User: The target is a bacterial Pleckstrin homology domain-containing protein from Aurantimicrobium.

Target sequence: MPVVTLTNSTLHVEMSFWERVGSLSSNISIPLTSVVHATDDPTFIRHGLGFRVGGTGMPGFIAEGHFRKNGNRIFANWRRGEQVIVIELQGQKWDKLAIGCTDAKALATEINTAIAGLANN

Starting minibinder: QRLLGPSIITAPKFVDLIKKEAENQPKGTTRFEGKDYDLYIFPASENEIAYVLLKGDIAILFFYEKDN

Model: All structures and effects here come from comparing computed models, not from measurements.

User: Binder Leu61, on strand 5, rests against target Trp18 and Val21. For predicted binding, is L61Y an improvement or a regression over the starting design?

Model: A regression, so the start remains the working design. The variant cannot be placed reliably on the target. Tyrosine may be too bulky or polar for this hydrophobic spot.

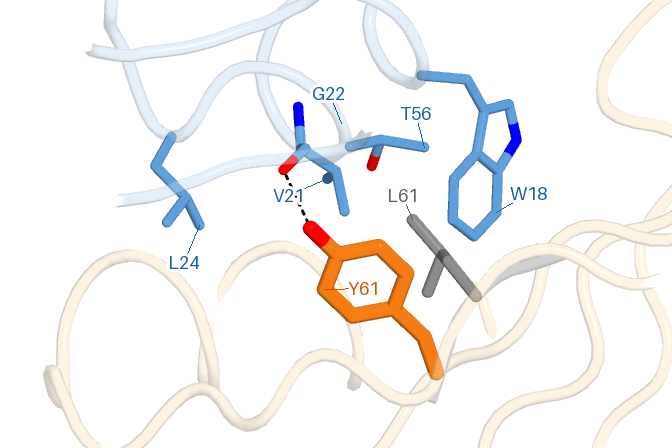
L61Y near target Trp18, Val21 and Leu24, with the old side chain gray, the new one orange and target residues blue. Dashes in these pictures mark polar contacts in a single prediction; only those that persist from model to model count as bonds in the text.

User: Binder Lys19, on helix 1, has no stable target contact. If I introduce K19R, does binding go down?

Model: No, it is predicted to hold steady, though the binding pose is uncertain. The swap preserves the positive charge, which may be why little changes. It is not kept.

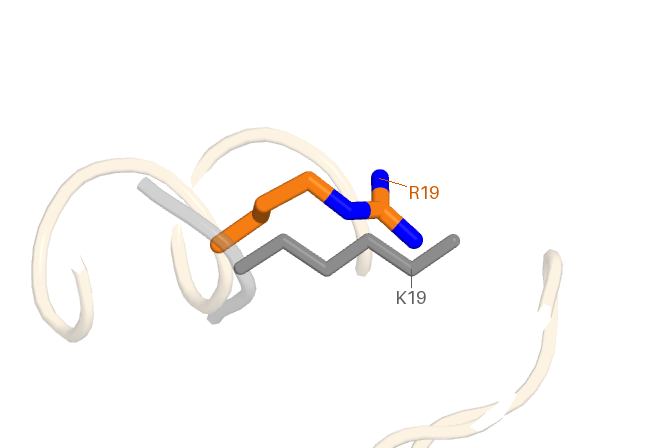
K19R, with no target residue near enough to draw.

User: Binder Glu21, on helix 1, lies against target Phe17. Is E21W an improvement over the working design?

Model: No, it's a predicted step backward, and Glu21 stays. An aromatic partner for Phe17 sounds attractive, but no dependable pose emerges. Perhaps the rigid ring cannot fit where flexible glutamate does.

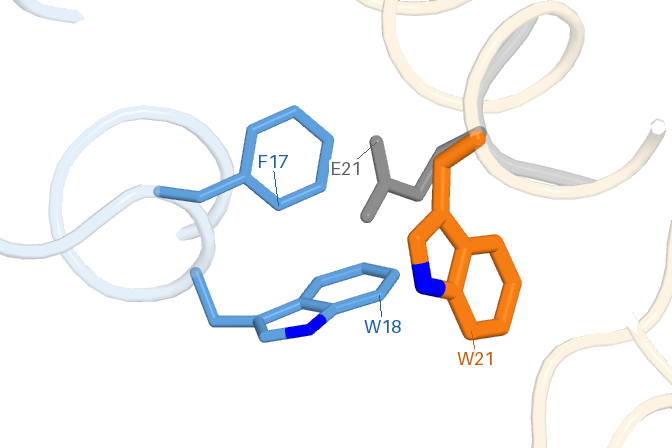
E21W beside target Phe17 and Trp18.

User: Binder Ile58, on strand 5, makes no consistent target contact. Is I58T an improvement or a regression?

Model: Neither; it is predicted to perform on par and is not adopted. Thr58 also stays off the target. Elsewhere, binder Phe63 loses its contact with target Thr56, at no apparent cost.

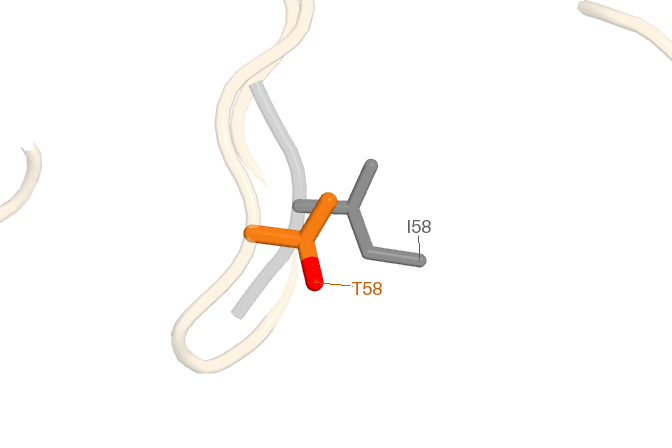
I58T, with no target residue in drawing range.

User: Binder Phe32, on strand 2, has no steady target partner, while Phe63, on strand 5, touches target Trp18 and Thr56. If I introduce F32Y+F63Y, does binding go down?

Model: No, predicted binding goes up, and this becomes the working design. Tyr63 hydrogen-bonds to the target's Trp18 backbone and Glu64, and sits against Thr56, Ile62 and Glu64. Tyr32 gains no contact. The new bonds are a tempting explanation, but this design cannot separate the two mutations.

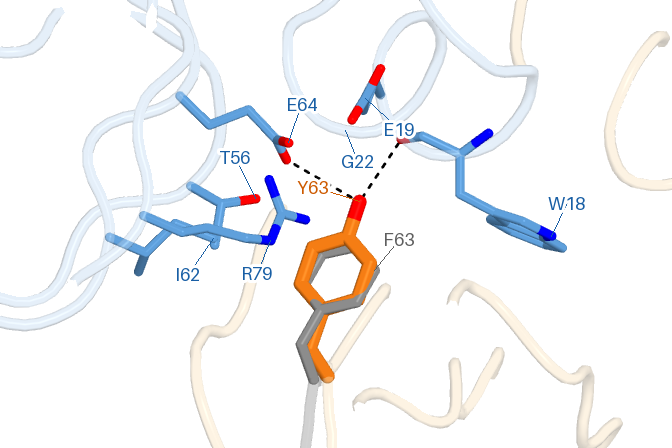
F63Y among target Trp18, Thr56, Ile62 and Glu64.

User: Binder Pro6, on strand 1, only grazes target Gly55. Is P6K an improvement over the working design?

Model: Yes, a predicted improvement, and it is carried forward. Lys6 brushes target Gly55, Thr56 and Gly57, and binder Leu3 now meets target Met58. Binder Tyr63 loses its hydrogen bond to target Glu64, and binder Glu65 its salt bridge to target Arg80. Proline constrains the backbone, so removing it may let the strand settle better against the target.

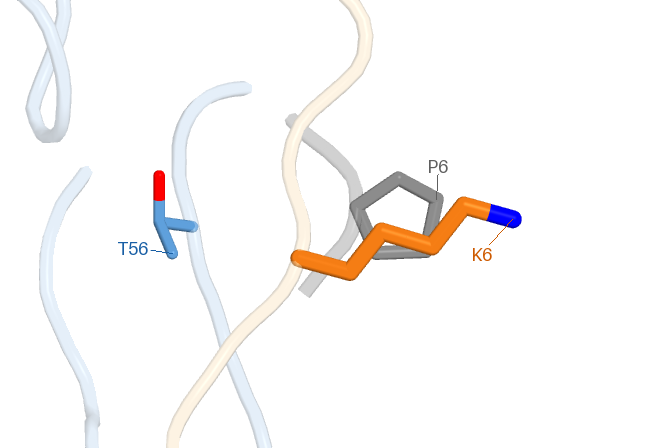
P6K next to target Thr56.

User: Binder Phe42, on strand 3, presses against target Trp18. Is F42R an improvement or a regression?

Model: A large predicted regression, so Phe42 stays. No trustworthy pose is found. A charged side chain probably makes a poor wall for the hydrophobic pocket around Trp18.

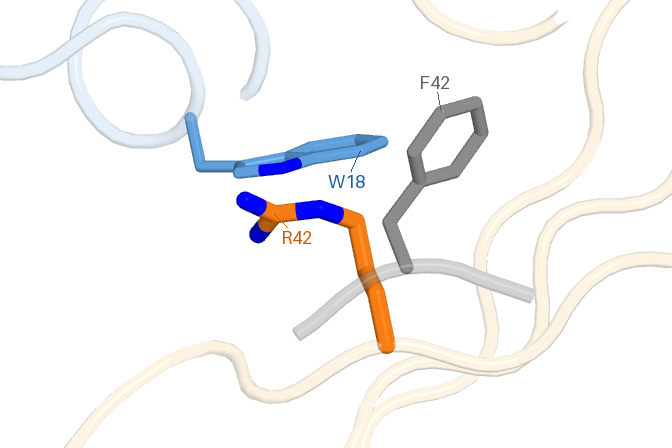
F42R beside target Trp18.

User: Binder Leu4, on strand 1, contacts target Phe61 and Ile62, and binder Ile18, on helix 1, contacts target Val21. If I introduce L4Y+I18Y, does binding go down?

Model: Yes, it is predicted to drop sharply, and both are discarded. The binder's placement becomes uncertain. Larger rings may crowd these aliphatic contacts, though either mutation could be responsible.

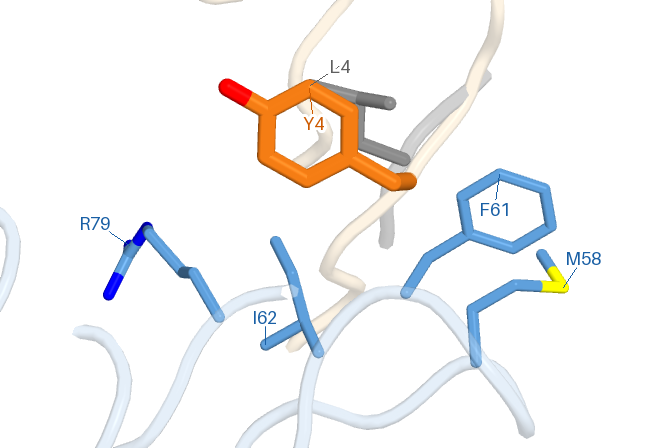
L4Y, overlaid on the earlier design's pose, near target Met58, Phe61 and Ile62.

User: Binder Tyr63 hydrogen-bonds to the target's Trp18 backbone and touches Thr56 and Ile62. Is Y63H an improvement over the working design?

Model: No, it's a big step backward in the prediction and is dropped. There is no reliable pose to inspect, but the smaller, more polar ring plausibly offers too little hydrophobic surface.

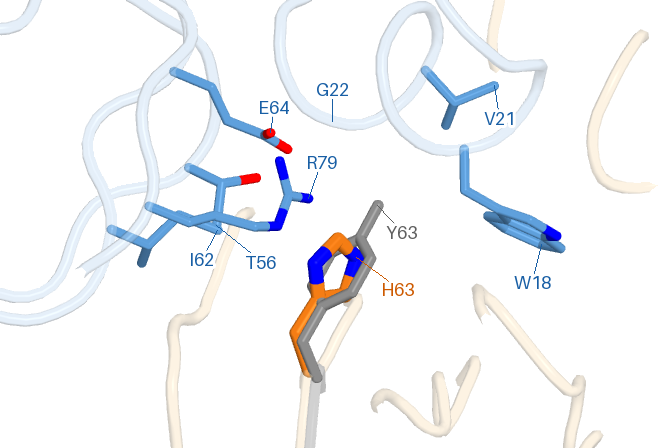
Y63H among target Trp18, Thr56 and Ile62.

User: Back at binder Phe42, against target Trp18, is F42Q an improvement or a regression?

Model: A large predicted regression, without a convincing pose, so Phe42 remains. Glutamine is neutral, so charge alone cannot explain both results here. Losing the hydrophobic ring is the likelier common cause.

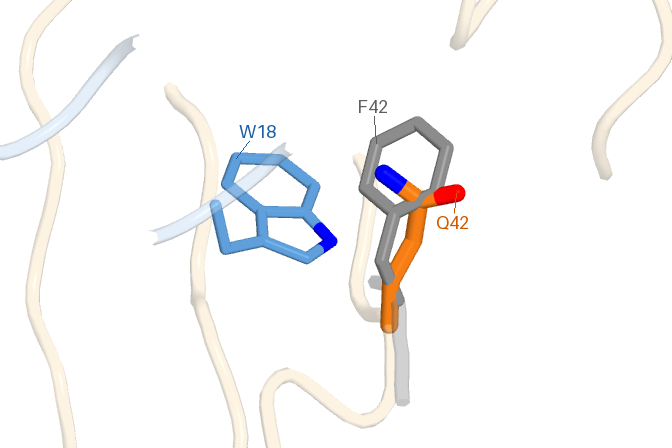
F42Q beside target Trp18.

User: Binder Arg2, in a loop, leans on target Phe61 near the like-charged Arg80. Binder Lys13, on helix 1, hydrogen-bonds to target Ser26. If I introduce R2W+K13T, does binding go down?

Model: Yes, predicted binding drops steeply, and neither is kept. Neither Trp2 nor Thr13 holds a target contact. The lost interactions seem to outweigh any relief from charge repulsion, though each mutation's share is unknown.

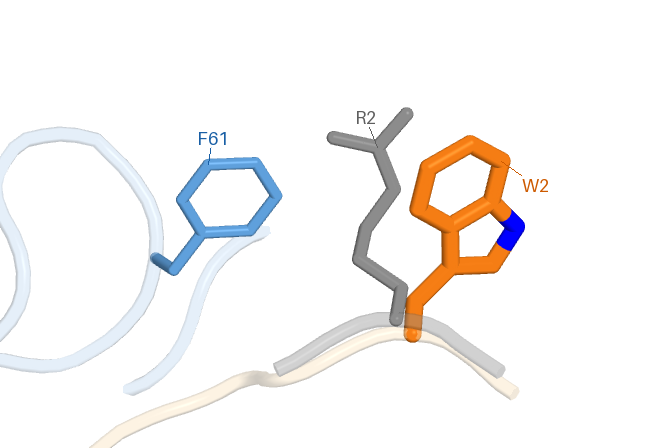
R2W near target Phe61.

User: Binder Ser7, on strand 1, hydrogen-bonds to the target's Gly55 backbone and Thr56. Binder Glu48, on strand 4, forms a salt bridge with target Arg79. Is S7T+E48Q an improvement over the working design?

Model: No, it's a major predicted setback, with no dependable pose, and is set aside. Glutamine removes the salt bridge's negative charge, and threonine's extra methyl could crowd the hydrogen bonds. Either or both may matter.

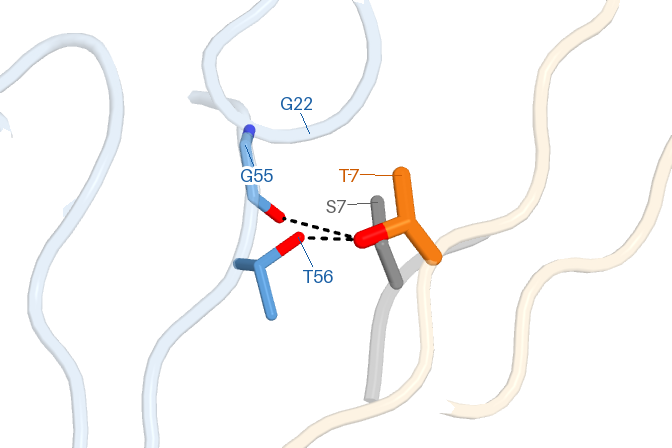
S7T near target Gly22, Gly55 and Thr56.

User: Binder Ala50, on strand 4, touches target Trp18, while binder Tyr63 meets that residue's backbone, Thr56 and Ile62. Is A50V+Y63E an improvement or a regression?

Model: A large predicted regression, so the working design stands. Val50 still touches Trp18. Glu63 gains a salt bridge to target Arg79, but loses the ring's contacts and sits near the target's negative Glu64. That looks like a poor trade, although Val50 may contribute too.

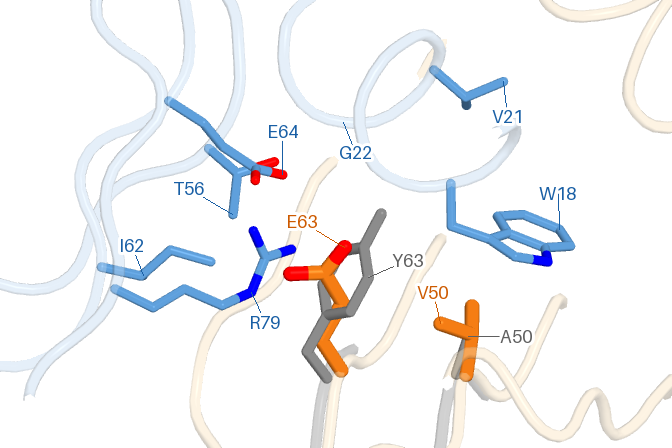
A50V+Y63E near target Trp18, Glu64 and Arg79.

User: Binder Phe14, on helix 1, covers target Val21, Leu24 and Ser25. If I introduce F14V, does binding go down?

Model: Yes, it is predicted to fall a long way, so Phe14 stays. The pose is uncertain, but valine is probably too short to span that patch.

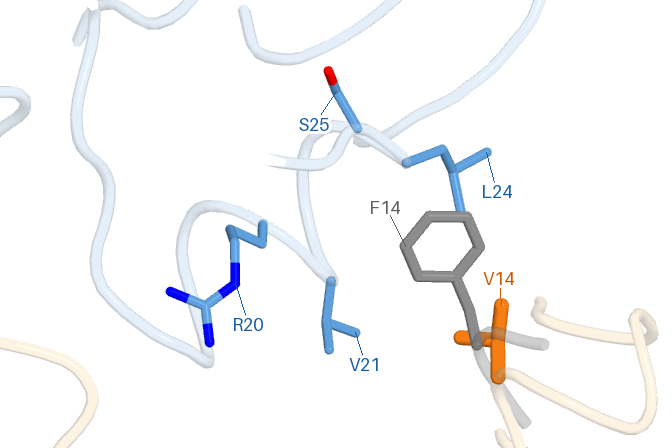
F14V facing target Val21, Leu24 and Ser25.

User: Binder Tyr63 still bonds to the target's Trp18 backbone and touches Thr56 and Ile62. Is Y63F an improvement over the working design?

Model: Yes, a large predicted improvement, and it is kept. The restored Phe63 gives up the hydrogen bond and nestles against Trp18 and Thr56. Burying tyrosine's hydroxyl may cost more than its bond repays. This hints that F32Y drove the earlier paired gain, but P6K has since changed the context, and Tyr32 has no target contact to explain it.

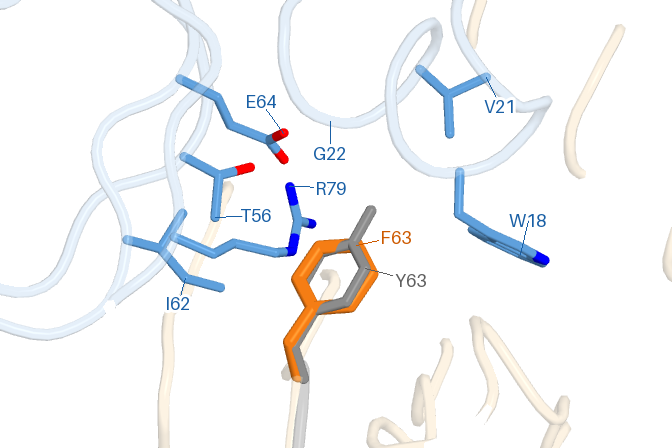
Y63F among target Trp18, Thr56 and Ile62.

User: Binder Lys6 skims target Gly55, Thr56 and Gly57, and binder Glu48 pairs with target Arg79. Is K6A+E48Y an improvement or a regression?

Model: A predicted regression, and neither is adopted. Ala6 keeps the same light contacts, while Tyr48 lies against Arg79 without a salt bridge. The missing charge pair is a plausible cause, though it is not isolated.

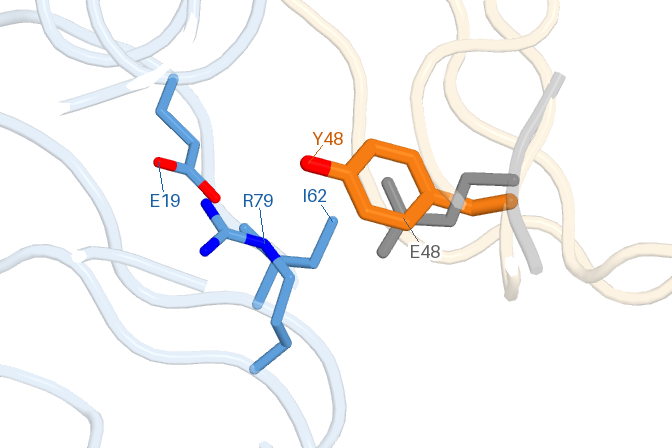
E48Y near target Glu19, Ile62 and Arg79.

User: Binder Ile8, on strand 1, and Ala11, in a loop, have no lasting target contacts. Is I8T+A11D an improvement over the working design?

Model: Yes, a predicted improvement, and both are kept. Neither Thr8 nor Asp11 engages the target steadily, so the contacts do not explain the gain.

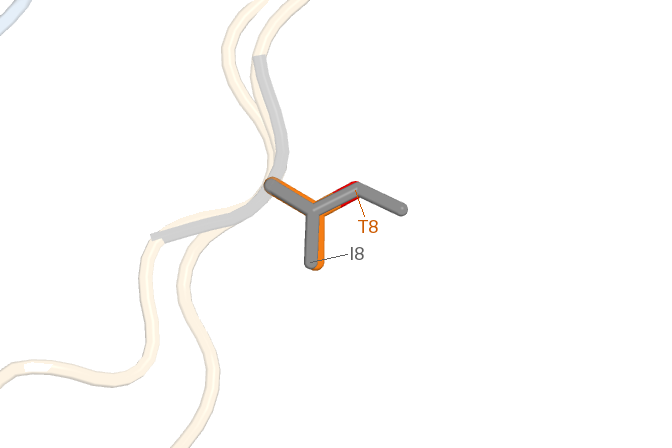
I8T, with no target residue close enough to show.

User: Which design is best overall?

Model: The one carrying P6K+I8T+A11D+F32Y. It is predicted to bind far better than the start, with a confidently modelled interface.

Final sequence: QRLLGKSTITDPKFVDLIKKEAENQPKGTTRYEGKDYDLYIFPASENEIAYVLLKGDIAILFFYEKDN

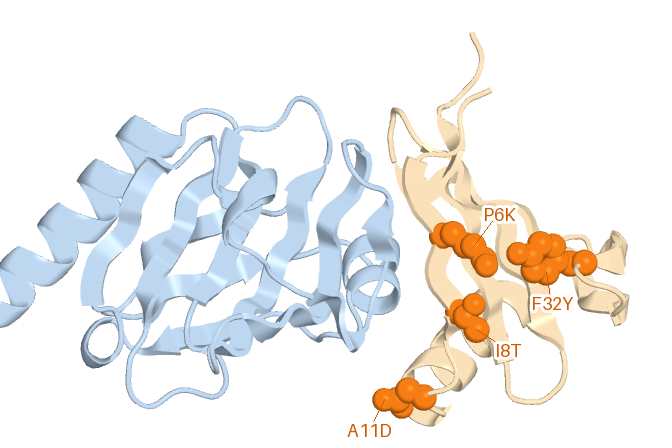
The final complex, with the target pale blue, the binder pale orange and side chains that differ from the start as orange spheres.

User: What does this target want from a binder?

Model: The predictions favor a hydrophobic pocket for target Trp18, built from binder Phe42, Ala44, Ala50, Val52, Leu61 and Phe63. Phenylalanine is the preferred residue among those tried at 42 and, in the later background, at 63. On helix 1, they favor a large hydrophobic Phe14 over target Val21, Leu24 and Ser25, with binder Ile18 on target Val21, and binder Leu17 and Glu21 on target Phe17.

Around that core, the favored design sets binder Leu3 and Leu4 against target Met58, Phe61 and Ile62. It also keeps binder Arg2 on target Phe61, a small Ser7 bonding to the target's Gly55 backbone, and an acidic Glu48 opposite target Arg79, though positions 2, 4, 7 and 48 are changed only in paired mutations.

The predictions disfavor polar or charged residues in the Trp18 pocket, even ones that add a hydrogen bond or salt bridge. They also argue against shrinking binder Phe14, placing bulky rings at binder positions 21 or 61, and keeping proline rather than lysine at position 6.